Side-chain substitutions in a minibinder against the bacterial transcriptional regulator TrmB

The chosen site on TrmB poses a problem of mixed chemistry. Aromatic and aliphatic side chains lie among acidic and basic ones, so a binder has to cover nonpolar surface while accommodating the charges beside it. All structures and binding effects described here are computed, not measured, and may be mistaken.

Target sequence, possibly one domain of the protein: MDKDLIKLLENSGFTEKEAQVYLALLELSQGTVTQISKLTGLKRPIIYVVLEGLIKRGYVSEIPERKINTYHSMDPSVILKKLQSGAKNFAEMLPILRTLGSKGKKRPKIVYHDTREGIWNIYEDIVGVDDAFFVSSYHRIDRHFPGAVDFWIDGLKKMKLDLKARHLMADIPEERKIAQKIVQVKGQHVRVLNDIKDISIDFTFYKNRIAITSLGEEPFMVVIESDEVVKSLKPIFEIAWEKGTEIRKDKDDRDKNPSPEIPKGRTRLA

Starting binder sequence: HNITLAERFFWWFKVLIKRGATDAQYKALFDFAMEDMRDDPAGLRDFAESVEAYNAFNGIENPAIERGLRRAYRRLAQ

The binder has 78 residues, and every residue cited with a higher number belongs to the target. Its first two helices face a patch formed by the target's Trp120, Val127, Phe151, Trp152, Gly155, Leu156, Met159 and Leu161, with Glu124, Asp125 and Lys158 alongside. Each candidate is made from the working design, the best so far, and is compared with it. Substitutions carry forward only where stated.

The first candidate, with I3T and R8I, is predicted to bind more loosely than the starting design. Ile3 lies against the target's Trp120 and Phe145, whereas the smaller, polar Thr3 finds no lasting partner. Ile8 still meets Phe151 but cannot donate the hydrogen bond that Arg8 makes to the Pro146 backbone. Either loss could be responsible.

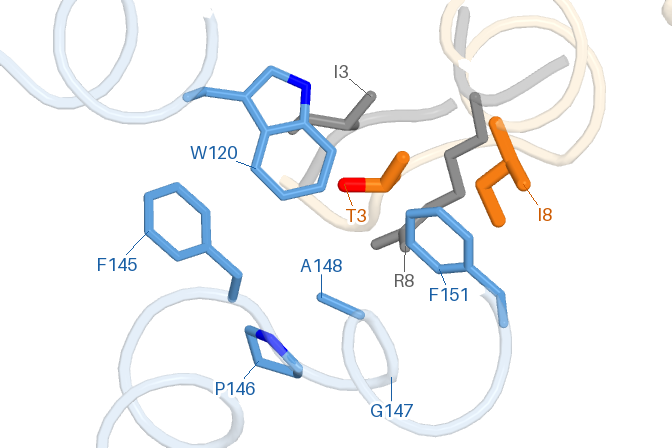
R8I and I3T near the target's Trp120, Phe145, Pro146 and Phe151, with old side chains in gray, new ones in orange and target residues in blue. In every panel, a dashed line is a polar contact in that particular model; the text follows the consensus of the predictions, so the two can differ.

With L16F and L29E, the modeled grip on the target is much weaker. Both positions keep their contact with Met159, and Phe16 also reaches Leu161, but the binder moves and loses its hydrogen bonds to the Pro146 and Trp120 backbones. A carboxylate against methionine is a plausible cost, as is the added bulk of Phe16.

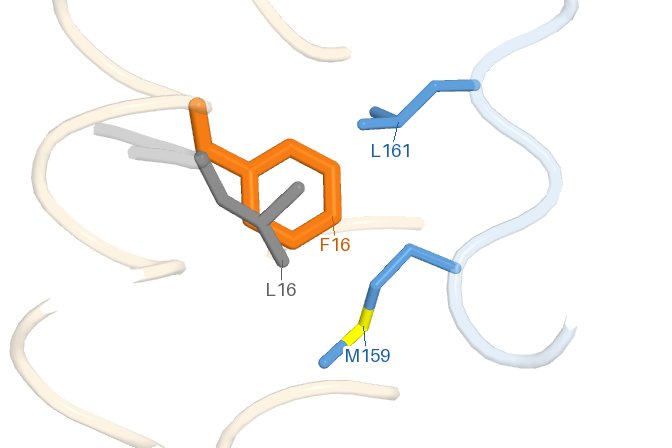
L16F beside the target's Met159 and Leu161.

Judged against the working design, N2Y with W12Y greatly diminishes predicted binding. Tyr2 gains a backbone hydrogen bond to Arg116. Tyr12, however, retains only Phe151, Gly155 and Met159, giving up the contacts Trp12 makes with Val127, Trp152, Leu156 and Leu161, and the binder repositions. A smaller ring bearing a hydroxyl probably suits this nonpolar hollow poorly.

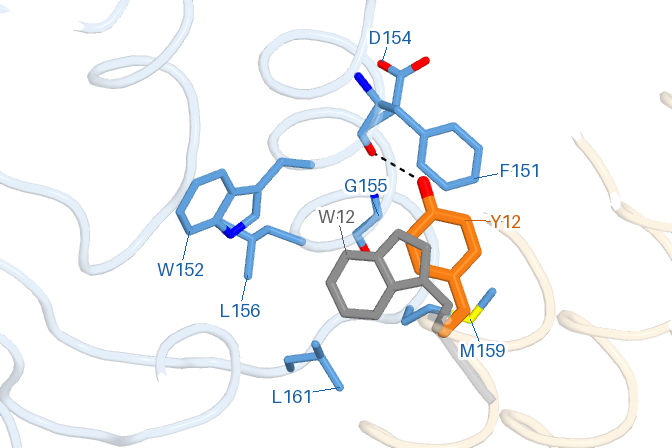
W12Y among the target's Phe151, Trp152, Gly155, Leu156, Met159 and Leu161.

When A56M and F57T are modeled, the stability of the complex is essentially unaffected. The backbone hydrogen bond from Ala56 to the target's Gln84 disappears, along with the glancing contact of Phe57. This part of the third helix appears to contribute little, and the working design stays as it is.

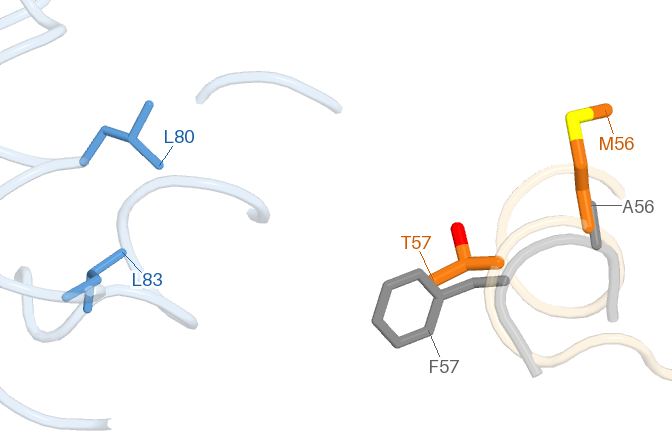
F57T and A56M near the target's Leu80 and Leu83.

F9Q with Y54E is probably indistinguishable from the working design in predicted binding. Although the binder shifts, Gln9 rests on Phe151 as Phe9 does, suggesting that this contact does not require a ring. Glu54 only grazes Ser85, where Tyr54 has no regular partner. Neither substitution is kept.

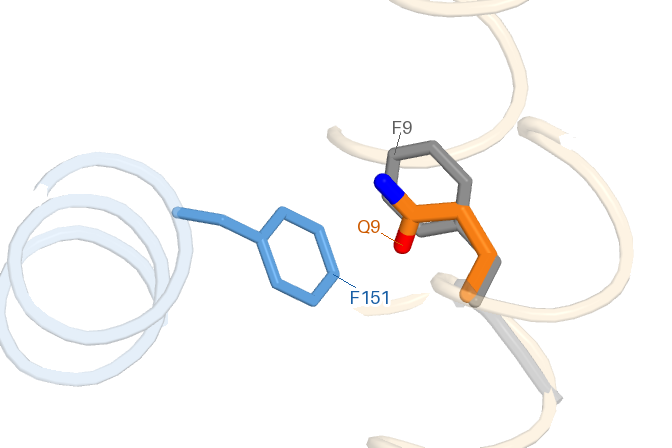
F9Q beside the target's Phe151, with the old binder superimposed on the new pose.

The R8K and W11M variant has a tighter predicted grip than before. Lys8 preserves the Pro146 hydrogen bond and the Phe151 contact, and adds Trp120. Met11 keeps Trp120, Glu124, Val127 and Trp152 but drops Tyr123 and the hydrogen bond Trp11 makes to the Trp120 backbone. The binder resettles, and Lys18 loses its salt bridge to Glu124. Flexible methionine may allow a better fit, though the credit cannot be divided. Both substitutions enter the working design.

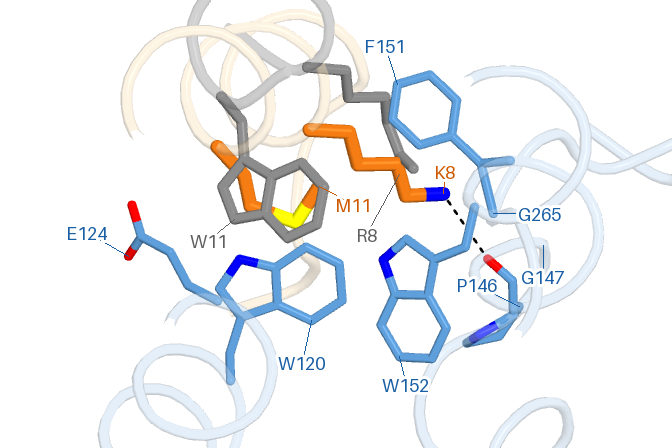
W11M and R8K near the target's Trp120, Glu124, Pro146, Phe151 and Trp152.

Relative to this new working design, K14H with A28G sharply reduces predicted binding. Lys14 lies along Glu124 and forms a salt bridge with it, while the shorter, mostly neutral His14 offers only a hydrogen bond. Gly28 lacks the methyl group that Ala28 sets against Met159, and glycine may also weaken the second helix.

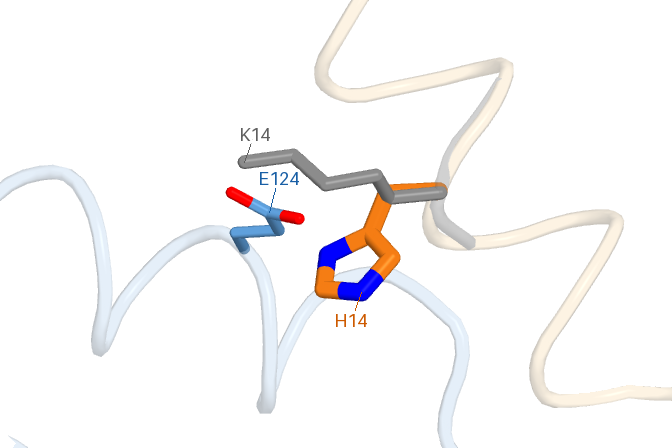
K14H beside the target's Glu124, with the old binder overlaid on the new pose.

Modeling E35R and E61D destabilizes the complex. The salt bridge between Glu35 and the target's Lys158 gives way to two neighboring positive charges, and the binder's Phe32 loses Phe151, Asp154 and Gly155. Position 61 stays clear of the target in both forms, so repulsion at Arg35 is the likelier cause.

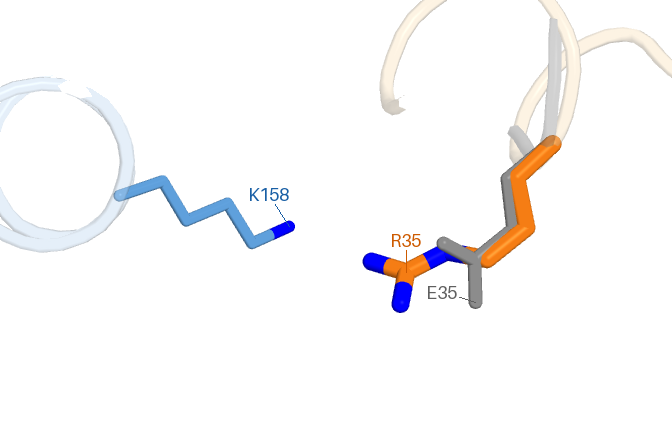
E35R beside the target's Lys158, with the old binder superimposed on the new pose.

A candidate carrying I3P and M11W is expected to bind more loosely than the working design. Pro3 forfeits the contacts of Ile3 with Trp120 and Phe145. Trp11 recovers Tyr123 and its hydrogen bond, but Lys8 leaves both Trp120 and the Pro146 backbone. The large ring may displace the lysine, although proline could equally disturb this end of the binder.

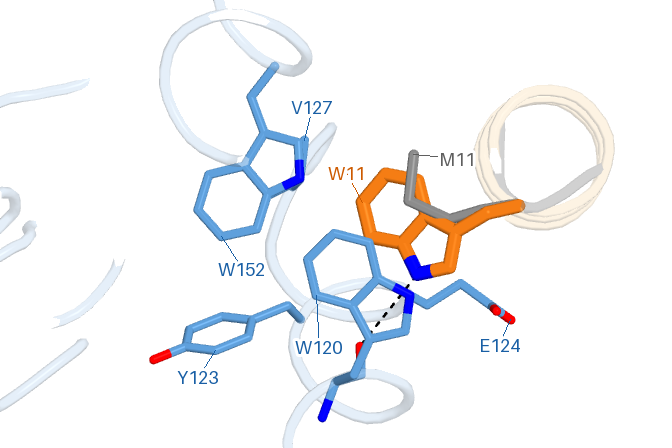
M11W among the target's Trp120, Tyr123, Glu124, Val127 and Trp152, with the old binder overlaid on the new pose.

With F9L and M11F, the computed grip is far looser than before. Leu9 no longer holds Phe151. Phe11 reaches more widely than Met11, adding Tyr123 and Phe151, yet the binder moves and Lys8 again loses Trp120 and Pro146. This recurrence suggests that a ring at position 11 sits badly with Lys8, though Leu9 may share the cost.

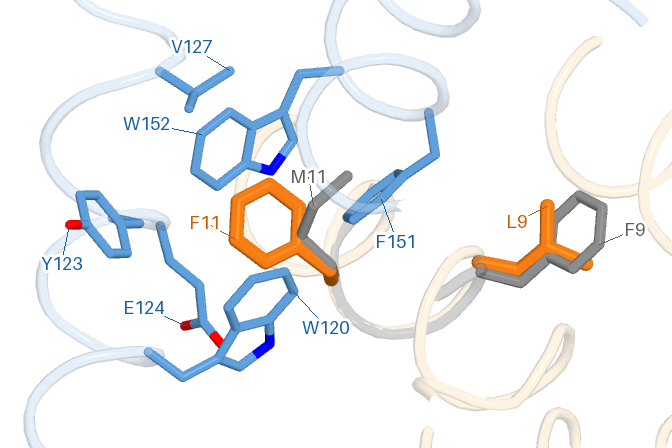
M11F and F9L near the target's Trp120, Tyr123, Phe151 and Trp152, with the old binder superimposed on the new pose.

Compared with the working design, H1S with W12F lowers predicted binding. Ser1 forms a backbone hydrogen bond to Arg116, which His1 only brushes. Phe12 keeps much of the hollow occupied by Trp12 but misses Val127 and Leu156, and the Glu35 salt bridge lapses. As with tyrosine, a single ring seems too small here.

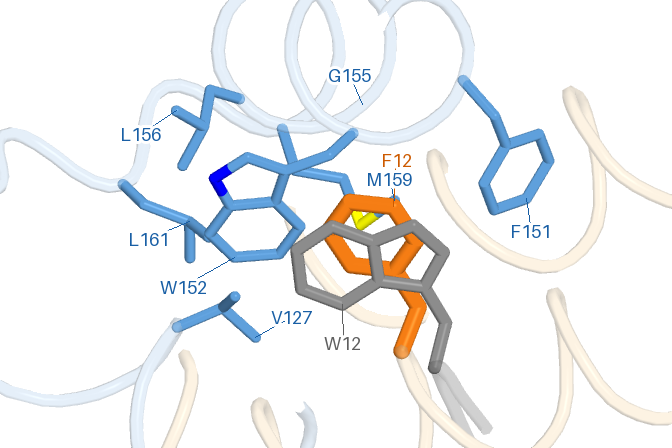
W12F among the target's Val127, Phe151, Trp152, Leu156, Met159 and Leu161.

When L16M and I60F are modeled, the complex is less stable. Met16 meets the target's Met159 just as Leu16 does, and position 60 remains away from the interface. The binder shifts, but the contacts do not explain the decline.

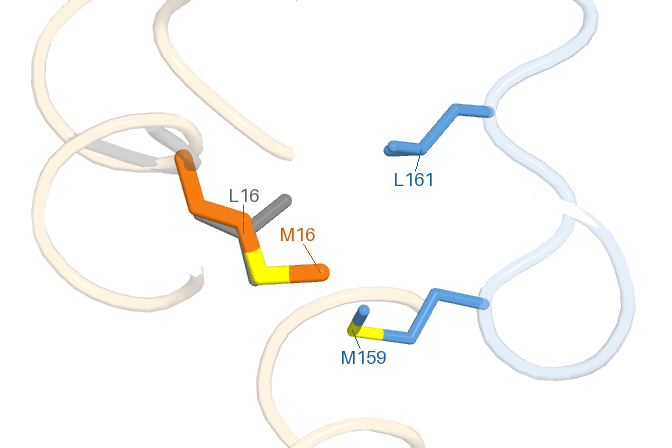
L16M beside the target's Met159 and Leu161, with the old binder overlaid on the new pose.

R19L with F32W is predicted to bind more tightly than the working design. Arg19 contacts Leu163 and hydrogen-bonds to the Gly128 backbone, whereas Leu19 lies against Leu161. Trp32 keeps the contacts of Phe32 with Phe151, Asp154, Gly155 and Lys158 and extends to Met159. Fuller nonpolar coverage from one or both may outweigh the lost hydrogen bond and a lost salt bridge between Glu35 and Lys158. Both are carried forward.

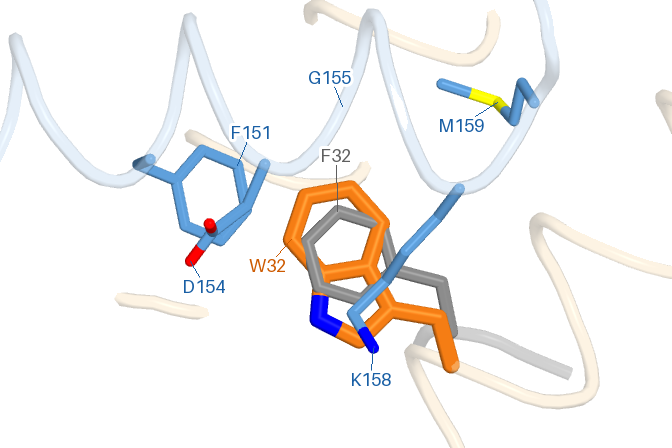
F32W against the target's Phe151, Asp154, Gly155, Lys158 and Met159.

The N2H and Q25L variant has a much looser modeled grip than the updated working design. His2 loses the hydrogen bond from Asn2 to Arg116. Leu25 touches Met159 and Leu161 but cannot reproduce the hydrogen bond from Gln25 to the Met159 backbone. Added nonpolar contact apparently fails to compensate for these polar anchors.

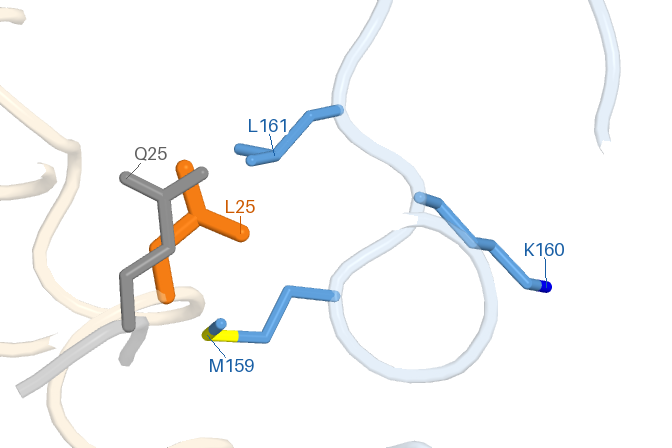
Q25L beside the target's Met159, Lys160 and Leu161.

Judged against the working design, W32Q with G59N severely diminishes predicted binding. Of the broad surface under Trp32, Gln32 reaches only Lys158, and the binder changes position. Asn59 loses merely a faint contact with Gln84, so removal of the aromatic ring is the more likely cause.

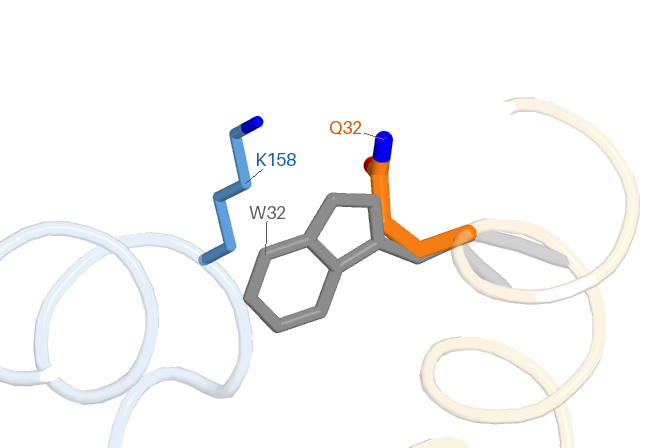
W32Q beside the target's Lys158, with the old binder superimposed on the new pose.

Introducing L16A and Q25N destabilizes the modeled complex. Asn25 preserves the hydrogen bond to the Met159 backbone and adds Leu161, but Ala16 scarcely reaches the methionine that Leu16 covers. Contacts of Ile3, Met11 and Lys14 also lapse, perhaps because the smaller side chains let the first helix settle differently.

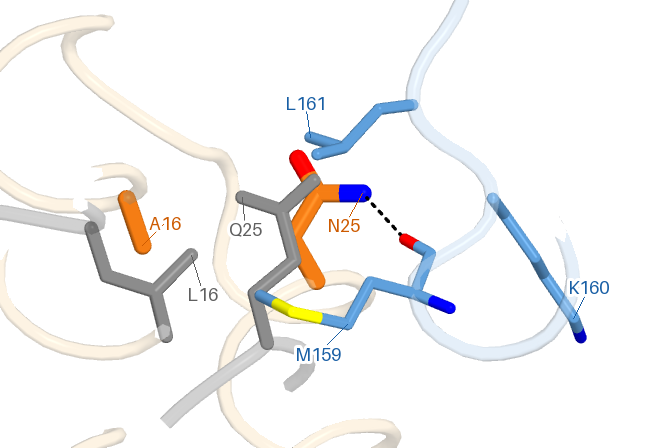
Q25N and L16A near the target's Met159, Lys160 and Leu161.

A28V with L29Y is expected to bind more weakly than the working design. Val28, though larger than Ala28, only skims Lys158 and Met159, while Tyr29 meets Met159 as Leu29 does. Branched valine may fit the helix poorly, or either residue may crowd the methionine.

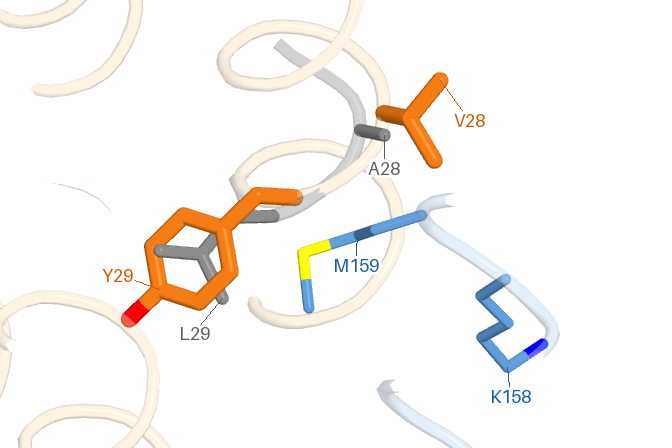
A28V and L29Y near the target's Lys158 and Met159, with the old binder overlaid on the new pose.

The best design overall carries R8K, W11M, R19L and F32W. It is predicted to bind far better than the starting design, and its modeled interface is assigned high confidence.

Final binder sequence: HNITLAEKFFMWFKVLIKLGATDAQYKALFDWAMEDMRDDPAGLRDFAESVEAYNAFNGIENPAIERGLRRAYRRLAQ

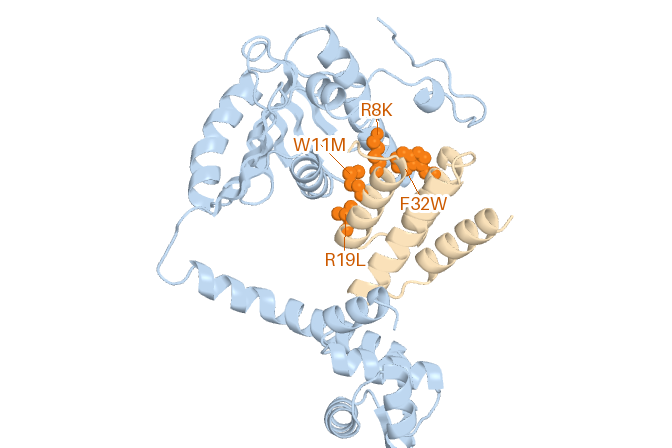
The final complex, with the target in pale blue, the binder in pale orange and side chains that differ from the start as orange spheres.

Because the substitutions come in pairs, preferences at single positions remain inferences. The predictions favor a binder anchored by large aromatic side chains, with Trp12 filling the hollow between the target's Val127, Phe151, Leu156 and Leu161, and Trp32 lying across Gly155 toward Met159. Around them they favor nonpolar residues of fitting size: Leu16, Ala28 and Leu29 at Met159, Leu19 at Leu161, Ile3 at Trp120 and Phe145, and flexible Met11 at Trp120. At the rim they favor Lys14 paired with Glu124, and side chains that donate hydrogen bonds to the target backbone, as Lys8 does at Pro146 and Gln25 at Met159.

The predictions argue against smaller rings at position 12, a ring at 11 alongside Lys8, a small polar residue at 32, and a positive charge facing the target's Lys158. The third-helix positions tested appear tolerant but offer no predicted gain.